# Substitutions at the interface of a minibinder and a bacterial cupin

A helical phenylalanine of the target, flanked by glutamates, is the most distinctive residue of this binding site. The target is a bacterial cupin domain-containing protein, and the starting design is a 69-residue minibinder that faces it mainly with helices 2 and 4. All structures and binding effects described here are predictions, and none has been measured.

Target sequence: MAAPDSARAWIEALGLQAHPEGGWYREVYRSPERVAAEGLPERYTGPRSLGTSIYFLMTGDRPTRFHRLRSDETWHFHAGSGAVVHLLIEGAGYARGLVGLDVDAGERPQVQIPRGAWFAATVNDPDGYTLVGCTVQPGFEFEDFELGQRDALLASFPDHRDVILRGT

Starting design: NLADISIEELLKMDSGEFMKLMNKMTLDELEQLAEKIKKAIAETGDGKTAFRLKKILQFVNMFIELAKQ

Structure prediction before any mutation:
């Protein structure tokens, strides 16, 4: 029995649903254990789950939207094409993480996205897909998420117009 | 009508429960919920509650955009 070999087959097999930032997702784990705000770094304003994990599937015909989190996030490669995580970091500029299995090309199966970095992703194969797991510790909450705004990102990162326009 | 959820129930949801609910809602229900949340933001005097509701509204608006595609 072969693993799914298309975006649609994965979406059906894993029960993924459309994500409003682009792509397809399903939350597969949310720790029932919580930490009160007093036990978390000062940037958190309320309690958080110990951690969350999702499946996330992207397709080559559309990049995801730039956003940032209050928490660090790790991407774990599962299947498909390699992908580029595009990072915009205040004070440091543009960086990228290459998630995938082509180690000789600089891809790694795990990529770290530091808290506070604006990030969006593109799939290397324009006719393909990338399936990853995404883990966030402490667990994701609404207060931790910020959607990037085109004009603000262009003002903050004027040298990176093309990647911003693709991800906004 | 899934938009009939109370603001109190909405504020208690973790983001996972919320996202599952949003994925089930029709465009009409999403638009109704957005208007309810805007009203709640205007009426609350509590800054923490207003901040959380504004973040929830941001997601509802993103789901509205998705539903129009």
């Amino acid at each position: 029995m072969a693993a799914p070999d298309s975006a649609r087959a994965w979406i059906e097999a894993l029960g993924l649903q459309a994500h409003p930032e682009g792509g397809w997702y399903r939350e597969v784990y949310r720790s029932p254990e919580r930490v009160a705000a007093e036990g978390l770094p000062e940037r958190y304003t309320g309690p958080r789950s110990l951690g969350t994990s999702i499946y996330f599937l992207m397709t080559g015909d559309r990049p995801t939207r730039f956003h940032r989190l209050r928490s660090d996030e790790t991407w774990h490669f599962h299947a498909g094409s390699g992908a580029v995580v595009h990072l915009l970091i205040e004070g440091a500029g543009y960086a990228r993480g290459l998630v995938g299995l082509d180690v000789d090309a600089g891809e790694r199966p795990q990529v770290q996205i530091p808290r506070g970095a604006w990030f969006a992703a593109t799939v290397n194969d324009p006719d393909g897909y990338t399936l990853v797991g995404c883990t966030v510790q402490p667990g994701f909450e609404f207060e931790d998420f910020e959607l990037g705004q085109r004009d603000a990102l262009l003002a903050s990162f004027p040298d990176h117009r093309d990647v911003i326009l693709r991800g906004t | 009508n899934l938009a009939d959820i109370s603001i109190e129930e909405l504020l208690k949801m973790d983001s996972g429960e919320f996202m599952k609910l949003m994925n089930k809602m029709t465009l009409d229900e999403l638009e109704q919920l957005a208007e309810k949340i805007k009203k709640a933001i205007a009426e609350t005097g509590d800054g923490k509650t207003a901040f959380r509701l504004k973040k929830i509204l941001q997601f509802v608006n993103m789901f509205i955009e998705l539903a129009k595609q």

That phenylalanine, Phe142, shares the target surface with Phe140, Phe145, Tyr25 and Pro20. Each mutant is made from and compared with the working design, the best binder so far. Substitutions always refer to the binder.

## M19Y + F63Y + E65L

Binder Met19 rests against target His19, Pro20 and Tyr25, while Phe63 touches the same proline and Glu65 pairs with target Arg65. The mutant is predicted to associate far less readily than the working design. Tyr19 exchanges target His19 and Pro20 for Phe140 and Phe142, Tyr63 keeps the proline contact, and Leu65 loses the salt bridge. Any of the three could contribute.

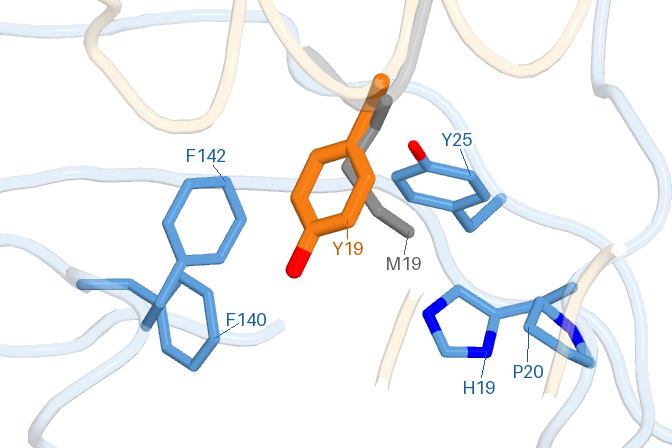
M19Y near target His19, Pro20, Tyr25, Phe140 and Phe142, with the old side chain gray, the new one orange and target residues blue. Each close-up shows one of several predicted models, with close polar atoms joined by dashes; the text follows the consensus of the predictions, so the two can differ.

## K48P + R52E

Binder Lys48 grazes target Thr45, and Arg52 forms salt bridges with target Glu141 and Glu143. The binder with K48P + R52E is predicted to underperform the working design by a wide margin. Neither new residue holds a steady contact. Glutamate is probably repelled by this acidic patch, and proline may disturb helix 4.

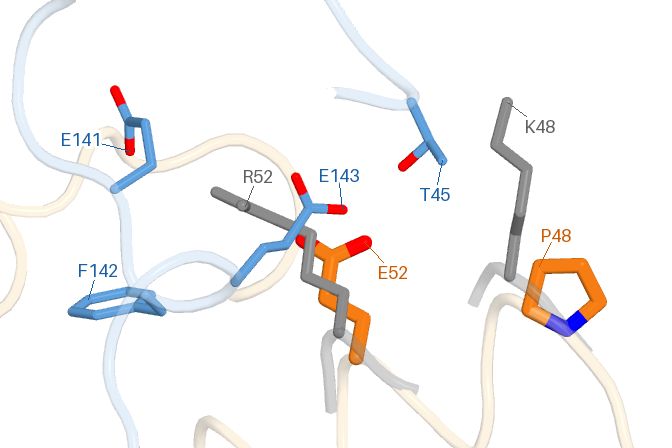
K48P + R52E near target Thr45, Glu141, Phe142 and Glu143.

## R52F + K55P

Binder Arg52 pairs with the target glutamates, while Lys55 lies on target Phe142 and hydrogen bonds to the Phe145 backbone. These substitutions yield a much looser predicted binder. Both new residues touch target Glu143, but the salt bridges and hydrogen bond disappear. Proline, lacking an amide hydrogen, probably also disrupts the helix.

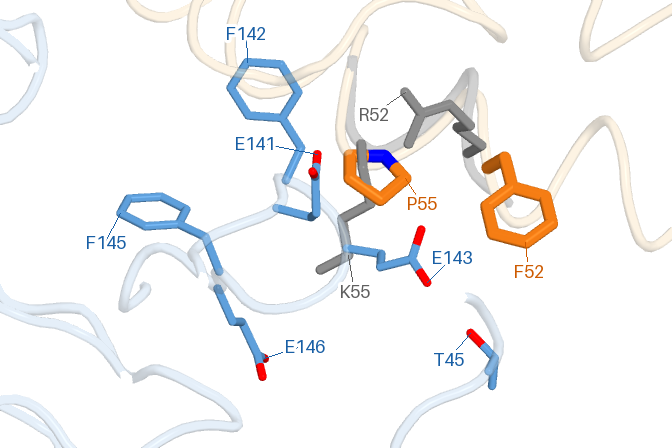
R52F + K55P near target Glu141, Phe142, Glu143 and Phe145.

## D14E + Q58N

Binder Asp14 forms a salt bridge with target Arg30, and Gln58 skims target Phe145 to Leu147. This variant is expected to associate far less readily than the working design. Glu14 loses the bridge, and Asn58 has no steady contact. Glutamate preserves the charge, but its extra methylene may misplace it.

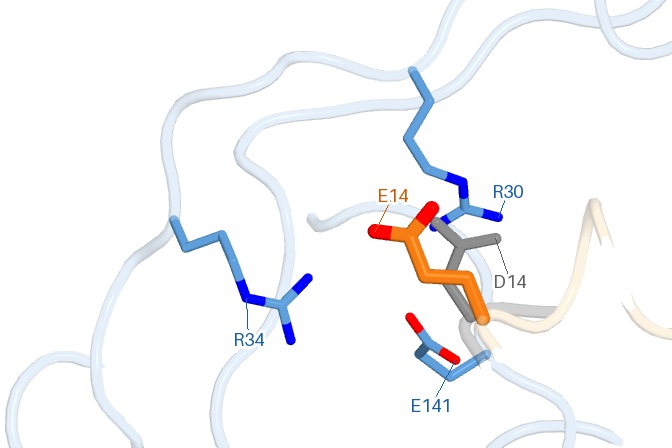
D14E near target Arg30, Arg34 and Glu141.

## D14E + L66W

Binder Asp14 pairs with target Arg30, and Leu66 sits against target Ala18. The binder with both substitutions is computed to fall far short of the working design. It cannot be placed reliably on the target, so no contacts are available to explain the loss.

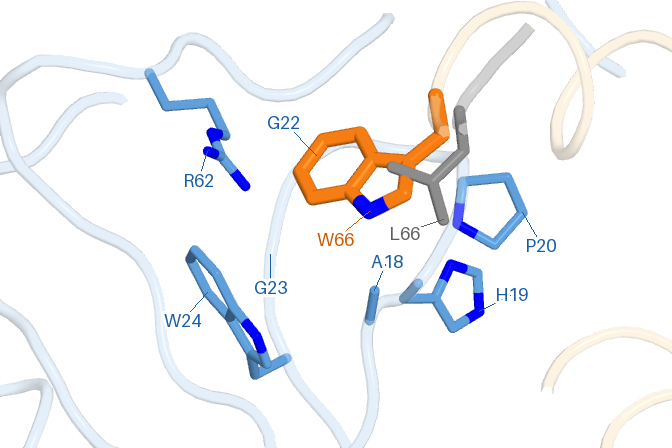
L66W near target Ala18, His19, Pro20 and Trp24.

## M13I + S15Y

Binder Met13 brushes target Phe142, while Ser15 hydrogen bonds to target Arg30 and the Phe140 backbone. The pair yields a binder predicted to be about equivalent to the working design, and is not kept. Ile13 remains peripheral, while Tyr15 bonds to target His19 and lies against Tyr25, Phe140 and Phe142. These gains may offset the lost serine bonds.

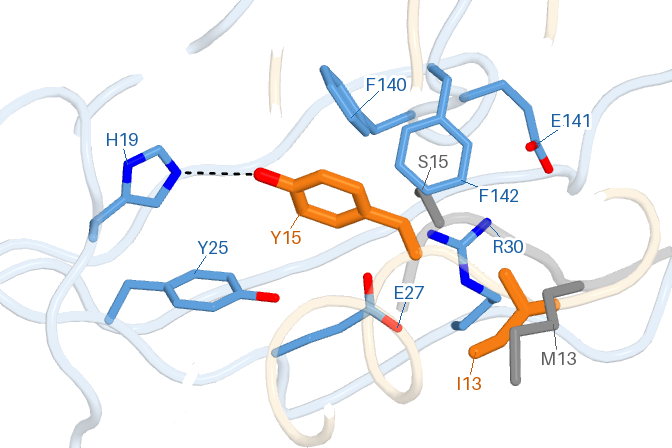
M13I + S15Y near target His19, Tyr25, Arg30, Phe140 and Phe142.

## K20E + Q58E

Binder Lys20 only grazes target Tyr25, as Gln58 does target Phe145 to Leu147. The mutant is predicted to associate about as readily as the working design, which stays unchanged. Both glutamates make only marginal contact, which probably explains why the change in charge is tolerated.

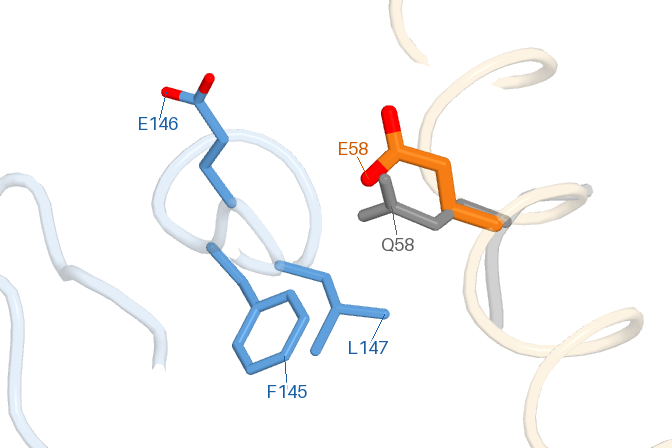
Q58E near target Phe145, Glu146 and Leu147.

## D14N + R52M + I56D

Binder Asp14 and Arg52 supply salt bridges, and Ile56 presses on target Phe142. The binder with D14N + R52M + I56D is predicted to outbind the working design, and takes its place.

Asn14 holds target Arg30 through a hydrogen bond, while Met52 and Asp56 scarcely reach the target. Binder Ser15 moves its hydrogen bonds to target Glu141 and the Phe142 backbone. A similar shift accompanies the unfavorable D14E + Q58N, however, so the contacts do not readily explain the gain.

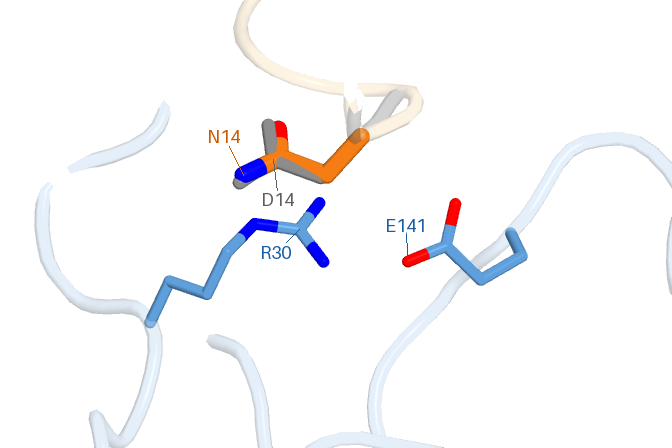
D14N near target Arg30 and Glu141.

## M22V + L66I

Binder Met22 now touches target Phe142, and Leu66 touches target Ala18 and Pro20. Applied to this design, the substitutions yield a far looser predicted binder. Both contacts fade, and binder Asn23 loses its hydrogen bonds. The β-branched replacements may lack the necessary reach and suit their helices less well.

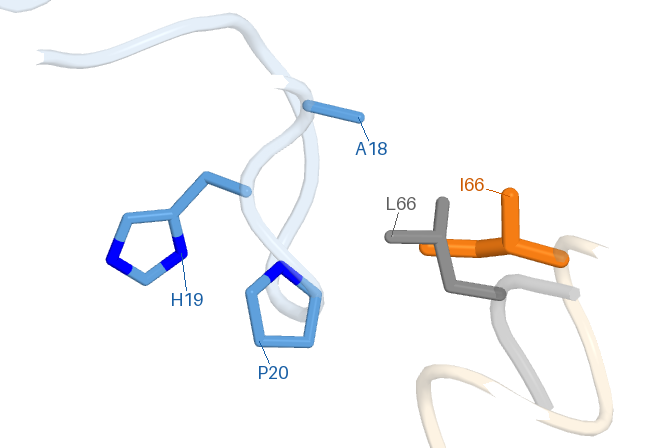
L66I near target Ala18, His19 and Pro20.

## K20R + L66Q

Binder Lys20 lies at the edge of target Tyr25, while Leu66 covers target Ala18 and Pro20. This variant is expected to associate less readily than the working design. Arg20 gains a salt bridge to target Glu27, and Gln66 a hydrogen bond to the target His19 backbone. Polar contacts compete with water and may not repay the lost leucine packing.

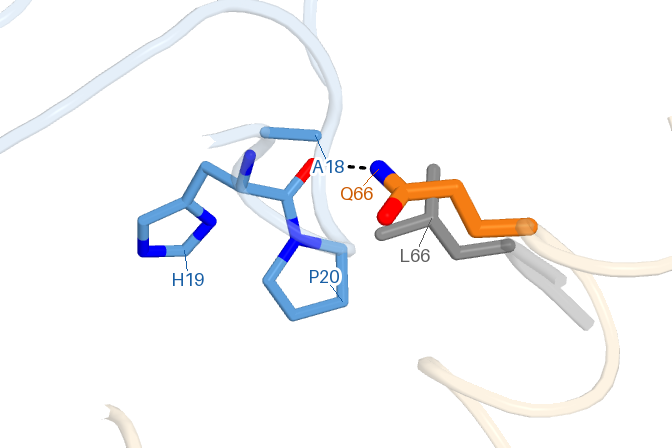
L66Q near target Ala18, His19 and Pro20.

## G16Q + M62V + F63R

Binder Gly16 lies close to target Glu27 and Arg30, Met62 spans target Pro20, Glu21, Phe145 and Leu147, and Phe63 meets the same proline. The binder with all three substitutions is predicted to underperform the working design severely. No dependable complex emerges, so crowding at position 16 and lost hydrophobic packing remain conjectures.

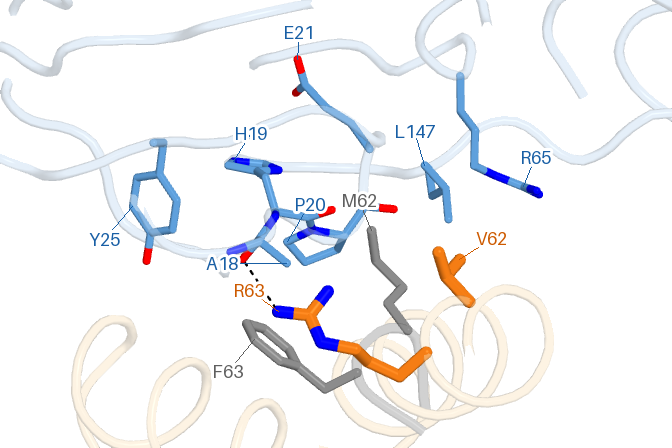
M62V + F63R near target Pro20, Glu21, Arg65 and Leu147.

## F18S + D56T

Binder Phe18 rests on target Phe142, which Asp56 only brushes. Together the substitutions yield a tighter predicted binder and are carried forward. Ser18 and Thr56 both contact that ring, and binder Phe59 gains target Pro20. Removing a carboxylate from beside an aromatic surface may help, as may reduced crowding, but the effects are not separated.

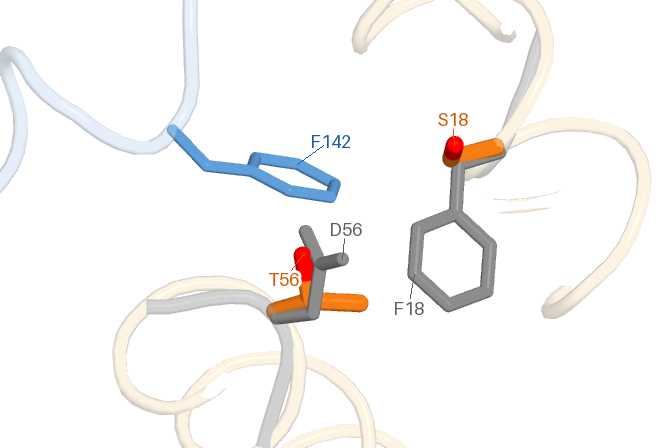
F18S + D56T near target Phe142.

## M52F + F59H + L66Q

Binder Met52 touches target Glu143, Leu66 touches target Ala18, and Phe59 sits among target Pro20, Phe140, Phe142 and Phe145. The mutant is computed to associate less readily than the working design. Phe52 keeps its contact and Gln66 bonds to the target His19 backbone, but His59 loses target Pro20 and Phe140. Its smaller, more polar ring probably fills this space less well.

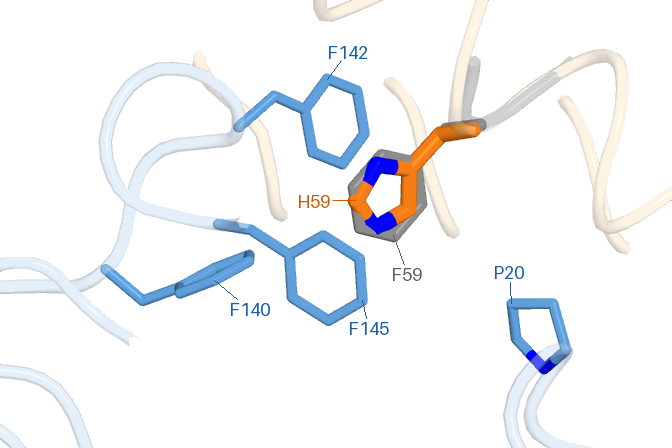
F59H near target Pro20, Phe140, Phe142 and Phe145.

## M19Y + F63Y

Binder Met19 now contacts target His19, Pro20, Tyr25 and Phe142, and Phe63 shares the proline. The binder with both tyrosines is predicted to underperform the working design greatly. Tyr63 stays on target Pro20, but Tyr19 leaves it despite gaining a hydrogen bond to target His19, and binder Asn23 loses its bond to target Ala18. With Glu65 unchanged, the tyrosines suffice for a large loss, possibly because the rigid ring at position 19 displaces helix 2.

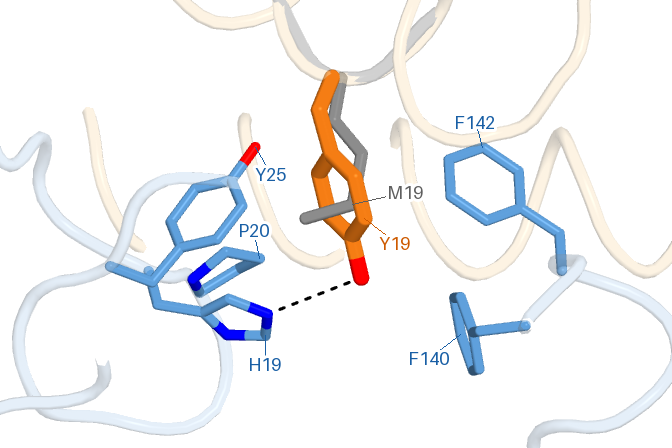
M19Y near target His19, Pro20, Tyr25, Phe140 and Phe142.

## M62V + F63W

Binder Met62 links target Pro20 and Glu21 with Phe145 and Leu147, while Phe63 touches only the proline. These substitutions yield a much looser modelled binder. Both new residues contact only target Pro20. Valine appears too short to span the two target segments, although the bulkier tryptophan may also contribute.

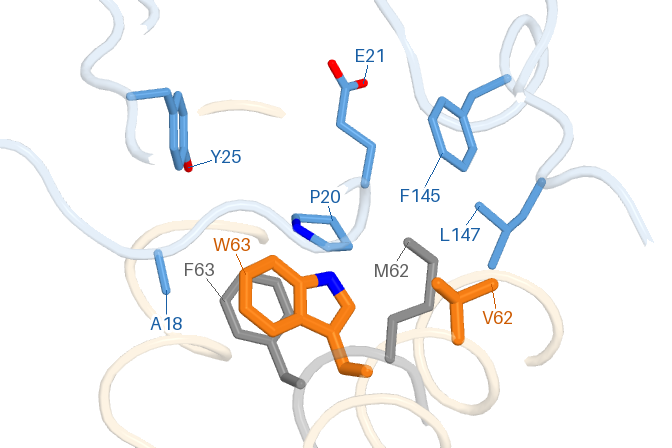
M62V + F63W near target Pro20, Glu21, Phe145 and Leu147.

## K20Q + N23H

Binder Lys20 grazes target Tyr25, and Asn23 hydrogen bonds to that tyrosine and the target Ala18 backbone. The variant is predicted to associate about as readily as the working design and is not retained. His23 keeps the tyrosine bond, and a new bond from Gln20 to target Gln17 may compensate for the lost backbone contact.

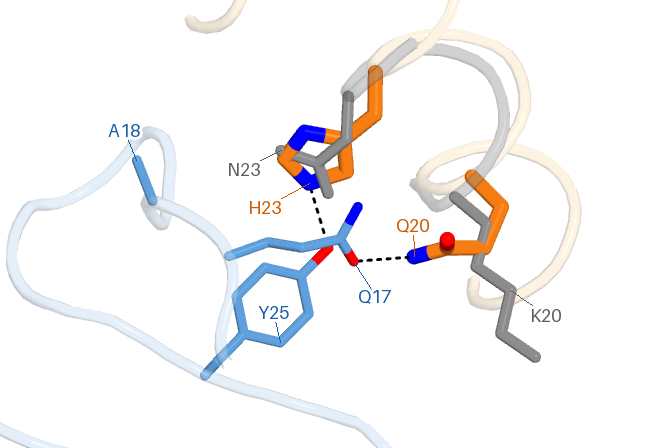
K20Q + N23H near target Gln17, Ala18 and Tyr25.

## M19L + F59V

Binder Met19 and Phe59 each reach from target Pro20 to Phe142. The binder with M19L + F59V is expected to underperform the working design. Leu19 retains only target Tyr25 and Phe142, and Val59 only the latter. Both remain hydrophobic, which suggests that reach and shape matter here too.

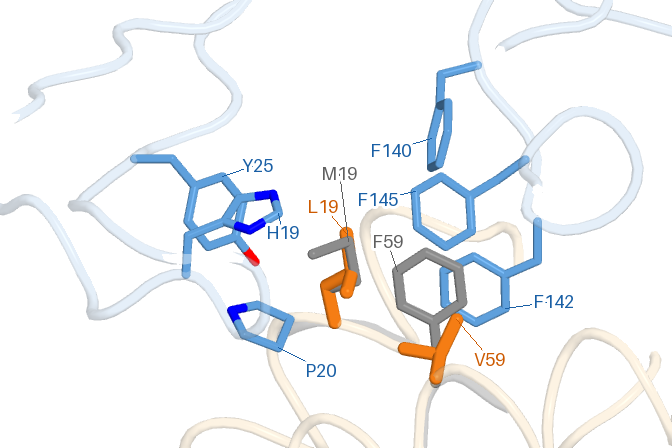
M19L + F59V near target Pro20, Tyr25, Phe140, Phe142 and Phe145.

## N23S + F51M

Binder Asn23 bonds to target Ala18 and Tyr25, and Phe51 leans on target Glu143. The pair yields a looser predicted binder. Ser23 bonds to target Gln17 instead, Met51 has no steady contact, and binder Phe59 loses part of its packing. Serine may be too short to reach the asparagine's bonding partners, though the missing ring could matter as much.

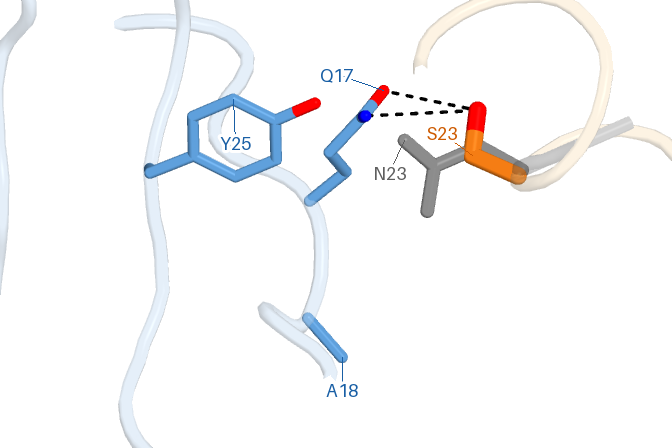
N23S near target Gln17, Ala18 and Tyr25.

## F51Y + M52R

Binder Phe51 and Met52 both lie against target Glu143. The mutant is predicted to associate more readily than the working design and replaces it. Tyr51 adds hydrogen bonds to target Arg70 and the Glu143 backbone, and the restored Arg52 forms a salt bridge with that glutamate. The gain plausibly comes from adding polar bonds while preserving packing.

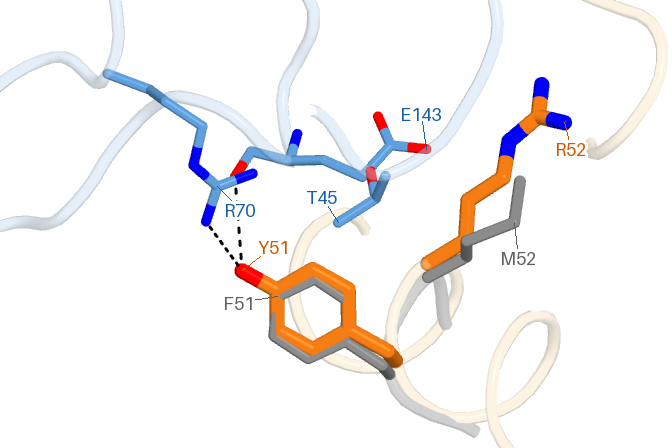
F51Y + M52R near target Thr45, Arg70 and Glu143.

## The final design

The best design overall carries D14N + F18S + F51Y + I56T, with position 52 returned to arginine. It is predicted to bind far better than the starting design, through a confidently modelled interface.

Final sequence: NLADISIEELLKMNSGESMKLMNKMTLDELEQLAEKIKKAIAETGDGKTAYRLKKTLQFVNMFIELAKQ

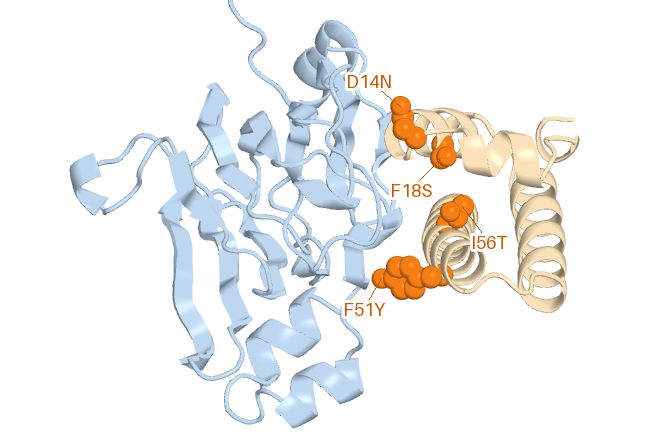
The final complex, with the target pale blue, the binder pale orange and the side chains of D14N + F18S + F51Y + I56T as orange spheres.

## What the target asks of a binder

The predictions favor hydrophobic side chains that bridge target Pro20 and the region around Phe142 and Phe145. On the binder these are flexible methionines at 19 and 62 and phenylalanine at 59, supported by Met22, Phe63 and Leu66. Beside target Phe142, the small neutral pair Ser18 and Thr56 is preferred to phenylalanine and aspartate.

Around this core, the favored binder offers Asn14 to target Arg30, Ser15 to target Glu141, and a hydrogen-bonding residue at 23 to target Tyr25. Binder Tyr51 and Arg52 engage target Glu143, while Lys55 bonds to the target Phe145 backbone and Glu65 pairs with target Arg65.

Because every mutant combines substitutions, preferences at single positions remain inferences. With that caution, the predictions argue against prolines in helix 4, glutamate at 14 or 52, paired tyrosines at 19 and 63, valine at 22, 59 or 62, and trading the packing of Leu66 for a hydrogen bond.